Q: The target is a bacterial acylphosphatase, with this sequence: MVRRVSAYYSGMVQGVGFRFTAESIAGDLGVRGWVKNLRDGRVEIVAEAEEGALKDFLGRIEQSLSRYIRDADVKWQEPTGEFSEFRIAF

The starting design is a 92-residue minibinder: DEEEEIEEVAEEFLRFLKDFLYFRKMKGKKLTLSALRWFFNSFLKRLAENKSPDVVLRFRMRIQALFKLLSRYFNEEEEEYEEEEERRRKKQ

Modelled complex:
């Protein structure tokens, strides 16, 4: 079952390879969507994939970046089917 | 103001570069010409999504010039290595 997540990561999350790490993991798991640095210092991810892949994606992000993440706000949503790739957005 | 927009693009470039370098360091990967080409092209692609064509063109020209200079550096190192190997073979 395809699912969608919207996630906000707070902490020392910018400048530590967060966006490239997310892109690499997404490529490995077939996750689509985007990751973006926000002006307030957070990182935002919007992603769609099969539910198991999406859970794996989120788990690998936290495993790789836990030392930088102080808080993660994750919301599960209805999928839109709008994404054809995973990209780093500006 | 044009100068303010150029400063914004430069700050974005540096933030993108910092993320990229940190990511490659964590993977234990060397900075290669191929990696630099990918990085510059990736930055320009993202820039085009957010900035006017004039701004993108100006930065594209600067980045292409920088890449050309850096690629000559990498090629000179390869040439020096090949020359050292050839000299070593001649002494054998």
């Amino acid at each position: 079952m395809v699912r969608r997540v919207s996630a906000y990561y707070s902490g020392m999350v910018q400048g530590v390879g967060f966006r490239f790490t997310a892109e690499s993991i997404a490529g490995d798991l077939g996750v689509r969507g985007w990751v973006k640095n926000l002006r307030d210092g957070r990182v935002e991810i919007v992603a769609e994939a099969e539910e198991g892949a999406l859970k794996d994606f989120l788990g690998r992000i936290e495993q790789s970046l836990s030392r930088y993440i102080r808080d993660a706000d994750v919301k599960w949503q209805e999928p839109t089917g709008e994404f054809s790739e995973f990209r780093i957005a500006f | 103001d044009e100068e303010e927009e150029i400063e914004e693009v430069a700050e974005e470039f540096l933030r993108f570069l910092k993320d990229f370098l940190y990511f490659r360091k964590m993977k234990g990967k060397k900075l290669t010409l191929s990696a630099l080409r990918w990085f510059f092209n990736s930055f320009l692609k993202r820039l085009a999504e957010n900035k006017s064509p004039d701004v993108v063109l100006r930065f594209r020209m600067r980045i292409q010039a920088l890449f050309k200079l850096l690629s000559r550096y990498f090629n000179e190192e390869e040439e020096e290595y090949e020359e050292e190997e050839e000299r070593r073979r001649k002494k054998q």

Where do the two meet?

A: The site includes the target's loop from Gly15 to Gly17, the helix after it bearing Arg19 and Phe20, nearby Tyr68, and the tail from Glu85 to Phe90. The binder lays its first helix along the loop and helix, while its second reaches the tail. All structures and outcomes here are a model's predictions, plausible but untested by experiment. Each variant is compared with its parent, the best design up to that point.

Q: What does D19I, in the binder's first helix, do?

A: It gives a large predicted loss. In the parent, Asp19 hydrogen-bonds to the backbone of target Gly15, Val16 and Gly17 and forms a salt bridge with target Arg19. Isoleucine can do neither, which probably explains why the variant has no reliable placement. The starting design remains the parent.

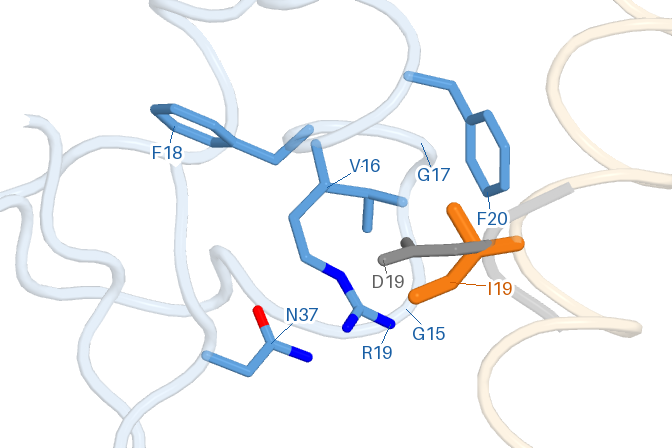
D19I, overlaid on the parent's pose near target Gly15 to Phe20, with the old side chain gray, the new one orange and target residues blue. Here and below, any dashes link polar atoms that lie close in one sampled model; the discussion ignores those that don't recur across predictions.

Q: And Y22W with F23M, further along that helix?

A: The modelled interaction is essentially unchanged. Trp22 keeps the tyrosine's contact with target Val16 and its hydrogen bond to Tyr68, and also reaches Gly15. Met23 still lies against target Phe20, but trades Thr21 and Ser24 for Gly17. Bulky, largely nonpolar replacements seem tolerable as a pair, though neither is kept.

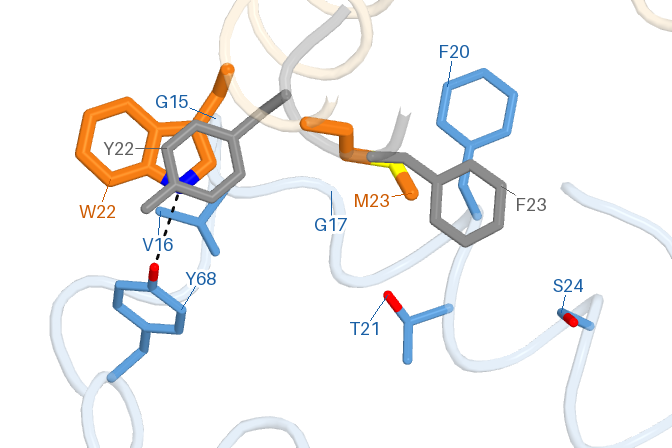
Y22W and F23M beside target Val16, Phe20 and Tyr68.

Q: What about F16Q, also in the first helix?

A: That is a predicted gain. Phe16 rests against target Phe20, Ile88 and Phe90, whereas glutamine only grazes them. Elsewhere, binder Asp19 adds a hydrogen bond to the backbone of target Phe18, Phe39 meets target Phe20, and Leu47 meets Phe90, although binder Arg46 loses its bond to the Ile88 backbone. Removing the ring may let the surrounding residues settle better. This variant becomes the parent.

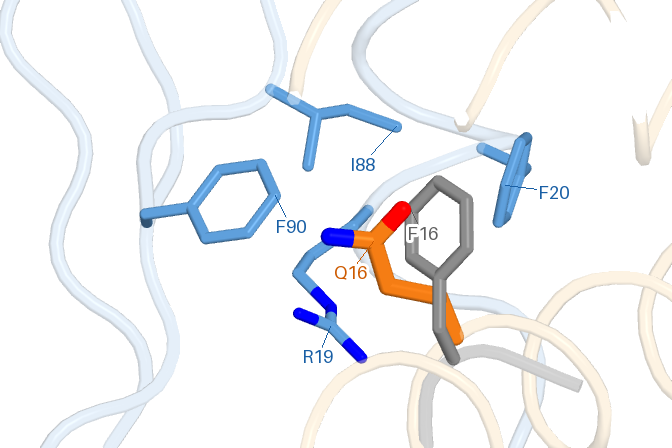
F16Q among target Arg19, Phe20, Ile88 and Phe90.

Q: How do L47V in the second helix and E76P in the fourth fare?

A: Together they are predicted to stabilize the complex. Valine has less contact with target Phe90 than leucine does, but binder Lys51 now leans on that ring. Position 76 has no lasting contact with the target in either form. The contacts don't clearly explain the gain, and neither mutation can be credited alone. Both are carried forward.

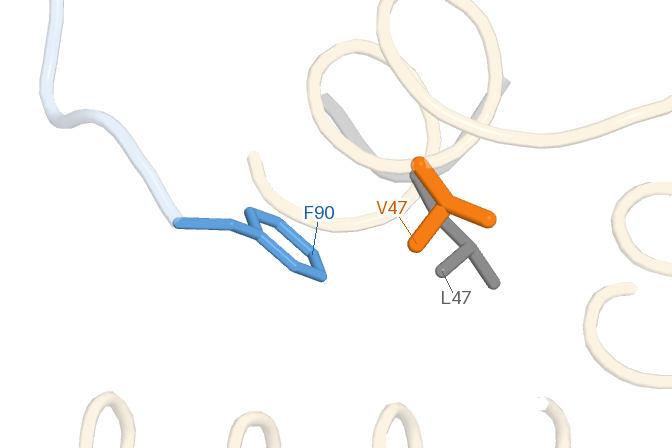
L47V next to target Phe90.

Q: What happens with K45E, in the second helix?

A: The modelled interaction gets weaker. Lys45 only brushes target Glu85, and the glutamate makes no consistent contact. Putting a negative charge near an acidic residue may be the cost, even though binder Glu49 gains a salt bridge to target Arg87. Lys45 stays.

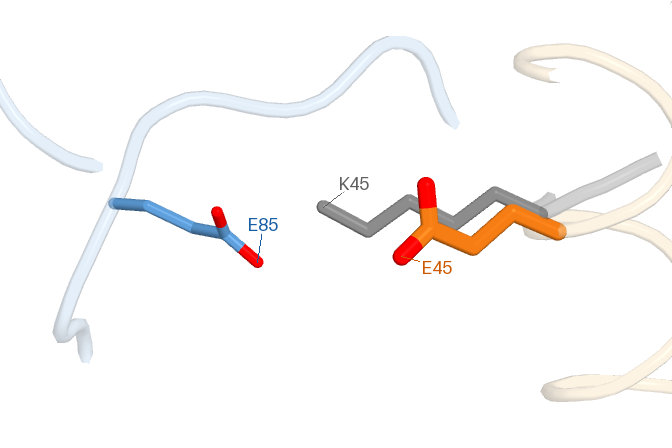
K45E near target Glu85.

Q: Back in the first helix, what of F23Q with M26I?

A: The pair is predicted to destabilize the complex greatly. The parent's Phe23 covers target Phe20, Thr21 and Ser24, while Met26 only skims Arg67 and Tyr68. The variant finds no dependable position on the target. A polar amide in place of the ring is the likelier cause, but the two effects can't be separated, and both mutations are dropped.

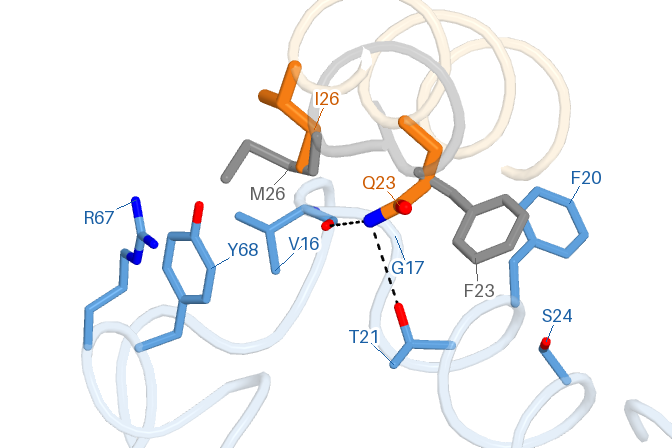
F23Q and M26I with target Phe20, Thr21, Ser24, Arg67 and Tyr68.

Q: And Y22P with F43G, one in each of the first two helices?

A: A large predicted loss follows. Tyr22 normally lies against target Gly15, Val16 and Tyr68, and Phe43 against Phe90. Both rings disappear, and proline and glycine each tend to disrupt a helix, so the fold may suffer as well as the interface. No convincing complex emerges, and the parent stands.

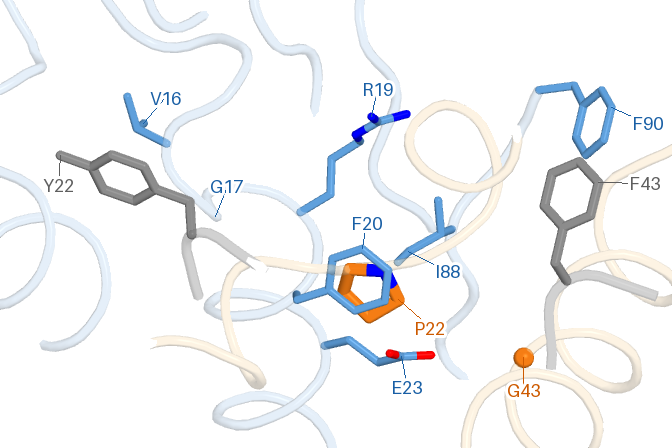
Y22P and F43G, overlaid on the parent's pose with target Val16, Phe20 and Phe90.

Q: What comes of E12A with D19S, both in the first helix?

A: The modelled interaction gets much weaker. Binder Glu12 and Asp19 each form a salt bridge with target Arg19, and Glu12 also touches Phe90. Alanine and serine remove both charges, and serine is probably a poor substitute for a carboxylate against the loop backbone. The variant's placement is uncertain, and it is discarded.

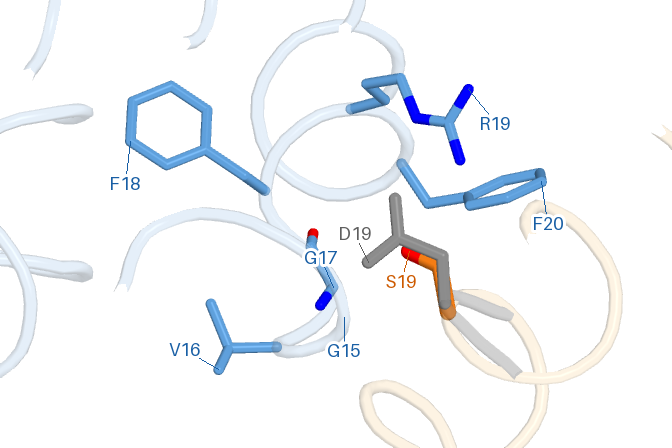
D19S, overlaid on the parent's pose beside target Gly15 to Phe20.

Q: What does E12K do by itself?

A: It is predicted to destabilize the complex severely. Lysine puts a positive charge where glutamate pairs with target Arg19, presumably turning attraction into repulsion. This single mutation is enough to leave the binder without a trustworthy pose, so Glu12 stays.

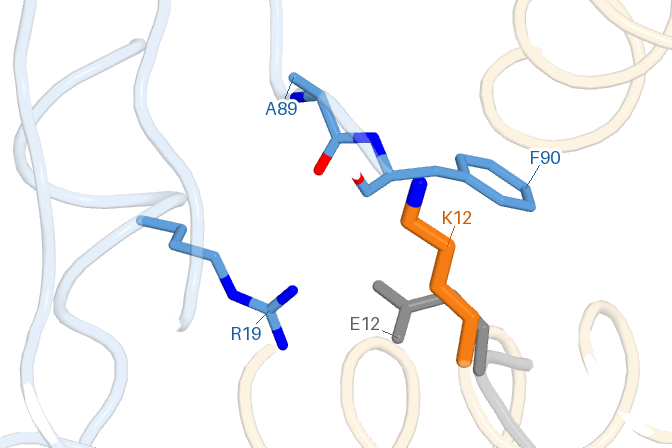
E12K, overlaid on the parent's pose near target Arg19, Ala89 and Phe90.

Q: And E12D with K51R, which lies in a binder loop?

A: The result is a large predicted loss. Both charges are preserved, yet the binder has no well-defined position. The shorter aspartate may fail to reach target Arg19 and Phe90 as Glu12 does, or arginine may fit against Phe90 less well than Lys51. Charge alone appears insufficient, and neither mutation is kept.

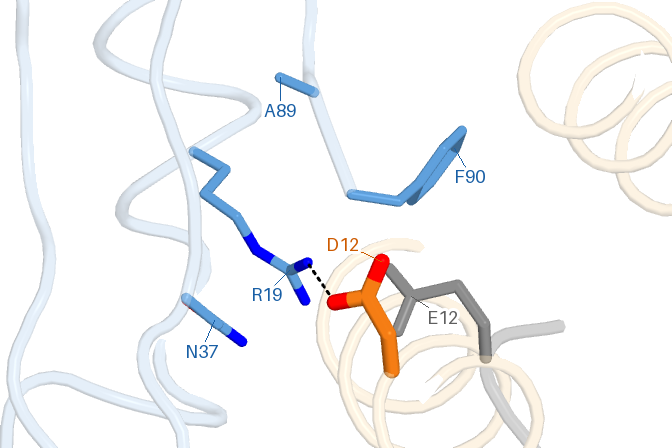
E12D with target Arg19, Asn37, Ala89 and Phe90.

Q: How does D19Y turn out?

A: The modelled interaction becomes far weaker. Tyrosine is bulky and uncharged, so it is unlikely to reproduce the aspartate's close hydrogen bonding to target Val16, Gly17 and Phe18 or its pairing with Arg19. As with isoleucine, no credible pose remains, and the parent keeps Asp19.

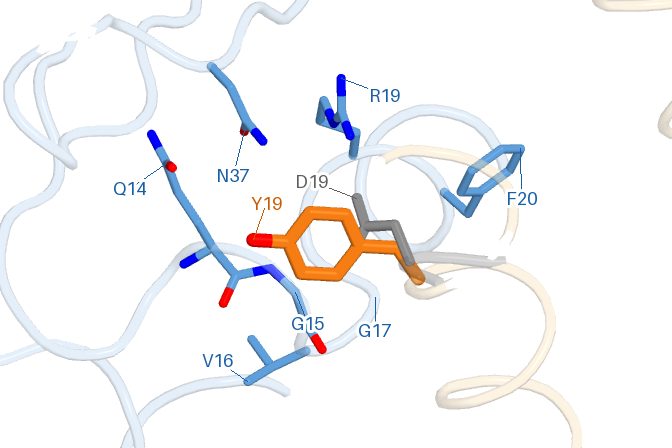
D19Y, overlaid on the parent's pose by target Gly15, Val16, Gly17 and Arg19.

Q: What about F23L together with F43L?

A: They bring a large predicted loss. Leu23 touches target Gly17 and Phe20 but gives up Thr21 and Ser24, and Leu43 no longer holds onto Phe90. Binder Asp19 also shifts a backbone hydrogen bond from target Phe18 to Gly15. The earlier Met23 variant loses Thr21 and Ser24 with no net penalty, so that alone is an unlikely explanation. Shrinking both rings at once may be too much, and both are retained.

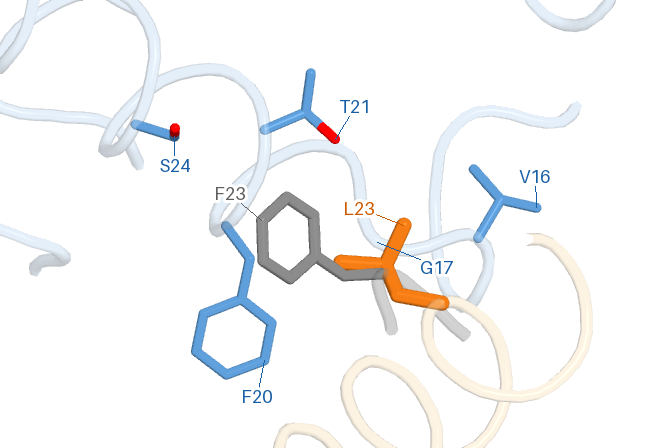
F23L beside target Gly17, Phe20, Thr21 and Ser24.

Q: And E12F in the first helix with R46Q in the second?

A: These are predicted to destabilize the complex strongly. The parent's salt bridges from Glu12 to target Arg19 and from Arg46 to target Glu23 both lose a charged partner, and Arg46 also lies along Ile88 and Phe90. The model cannot place this variant with confidence, and it is set aside. Since every variant that alters Glu12 fares badly, this says little about Arg46 itself.

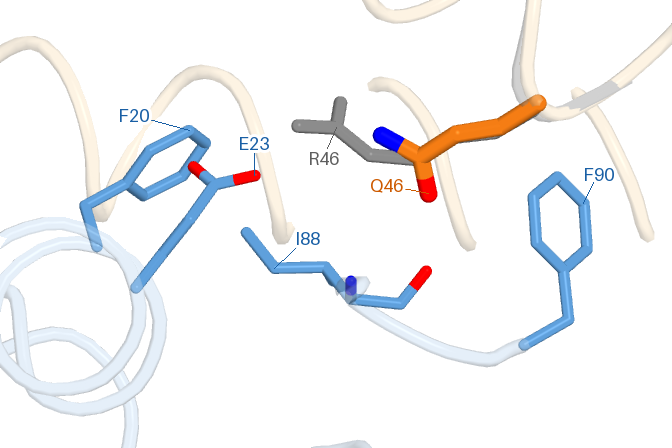
R46Q, overlaid on the parent's pose with target Phe20, Glu23, Ile88 and Phe90.

Q: What is the effect of R15S, in the first helix?

A: The modelled interaction gets stronger. Binder Arg15 makes only glancing contact with target Arg19, whereas Ser15 hydrogen-bonds to it through both side chain and backbone. Binder Asp19 also gains contact with that arginine, including a hydrogen bond to its backbone. Replacing a long, like-charged neighbour with a small polar one plausibly lets Arg19 nestle closer. This is the new parent.

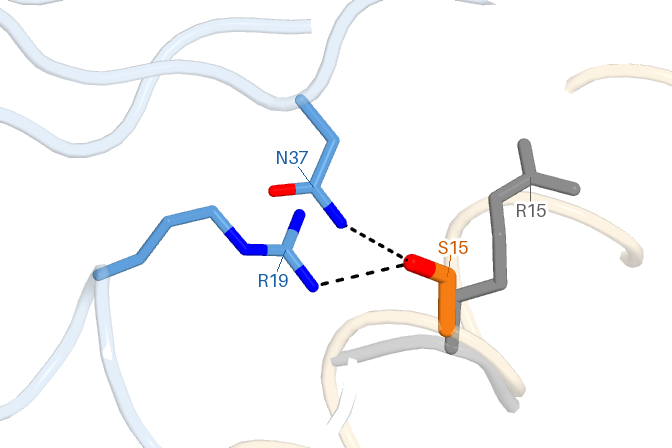
R15S near target Arg19 and Asn37.

Q: What do F20L and Y22D do in the same helix?

A: They produce a large predicted loss. Binder Leu20 still meets target Phe20, but Asp22 keeps only Val16, losing Gly15 and both the packing and the hydrogen bond with Tyr68. Binder Asp19 also loses its bond to the target's Phe18 backbone. The contacts point toward Y22D, a short charged group replacing a ring, though it is not isolated. The parent is unchanged.

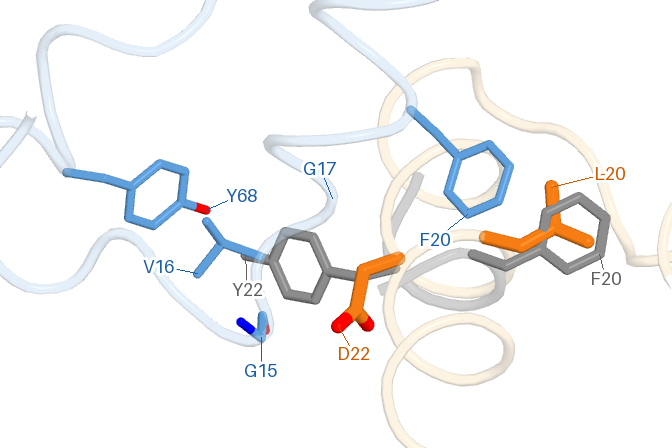
Y22D and F20L with target Gly15, Val16, Phe20 and Tyr68.

Q: And K90R, in the binder's fourth helix?

A: It makes no appreciable predicted difference. Neither lysine nor arginine has a persistent contact with the target here, and the charge is the same. Lys90 stays.

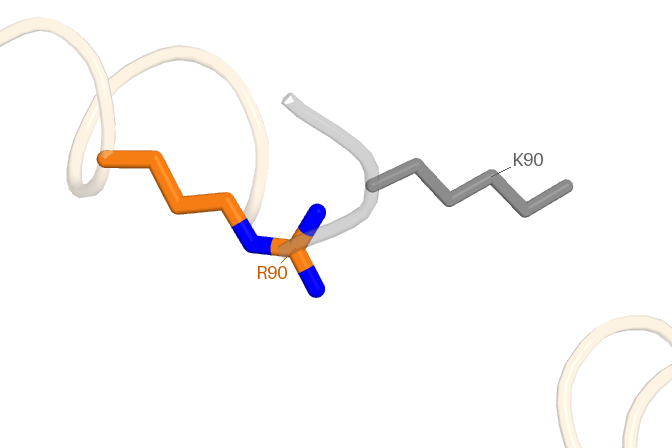
K90R, with the old binder overlaid on the new pose and no target residue close enough to draw.

Q: What does F43L do alone?

A: It is predicted to destabilize the complex. Phe43 sits against target Phe90, while leucine scarcely reaches it, suggesting that the larger aromatic surface matters. The loss is smaller than with F23L included, hinting that position 23 contributes to that result, although the parents differ. Phe43 is kept.

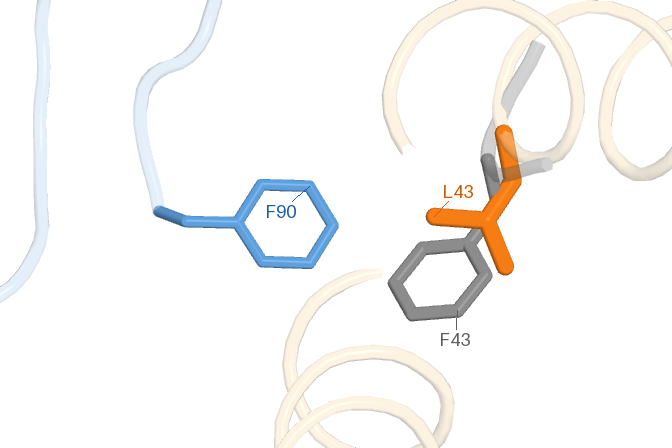
F43L next to target Phe90.

Q: And K18V, in the first helix?

A: The modelled interaction stays about the same. Lys18 rests against target Gly15, and the shorter valine makes only slight contact. That contact seems to contribute little, and the mutation is not adopted.

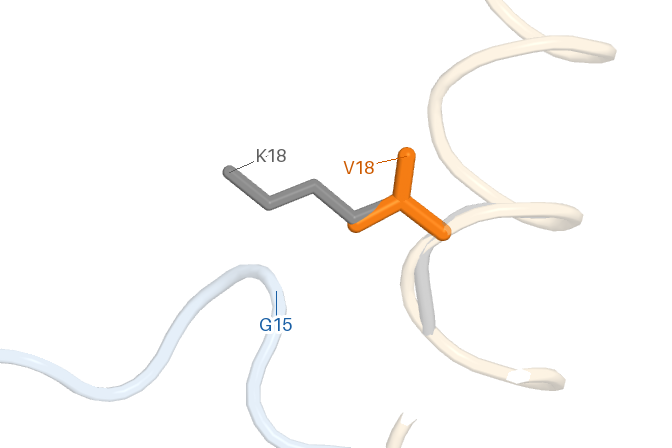
K18V beside target Gly15.

Q: Which design is best overall?

A: The one carrying R15S, F16Q, L47V and E76P. It shows a large predicted gain over the start, and its interface is modelled with confidence. Its sequence is: DEEEEIEEVAEEFLSQLKDFLYFRKMKGKKLTLSALRWFFNSFLKRVAENKSPDVVLRFRMRIQALFKLLSRYFNPEEEEYEEEEERRRKKQ

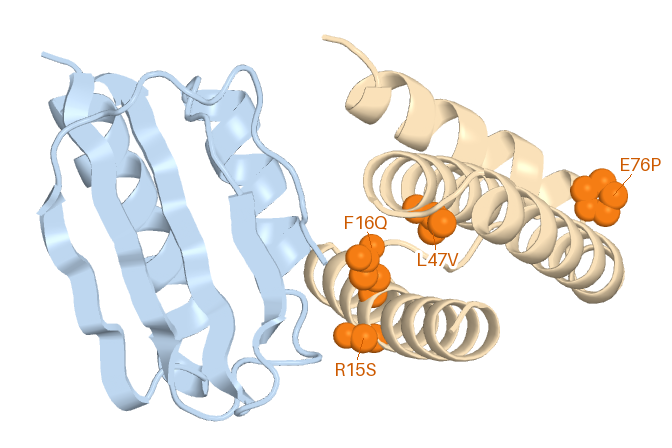
The whole final complex, with the target pale blue, the binder pale orange and side chains that differ from the start as orange spheres.

Q: What does this target want from a binder?

A: The predictions favor an acidic anchor surrounded by aromatic packing. Binder Asp19 fits against the target's backbone from Gly15 to Arg19, and it joins binder Glu12 in pairing with the Arg19 side chain. Near that arginine, a small polar serine is preferred to arginine at position 15, and glutamine to phenylalanine at 16.

Around the anchor, the predictions favor a large aromatic at binder position 22 that can hydrogen-bond to target Tyr68, a bulky nonpolar residue at 23 over target Phe20, and phenylalanine at 43 against target Phe90. Binder positions 18 and 90 tolerate the substitutions tried.

They argue against replacing Asp19 or Glu12, putting a negative charge at position 45 near target Glu85, or shrinking Phe43. On the weaker evidence of paired mutations, it also seems best to avoid aspartate at 22, glutamine at 23, and proline or glycine in the helices that face the target.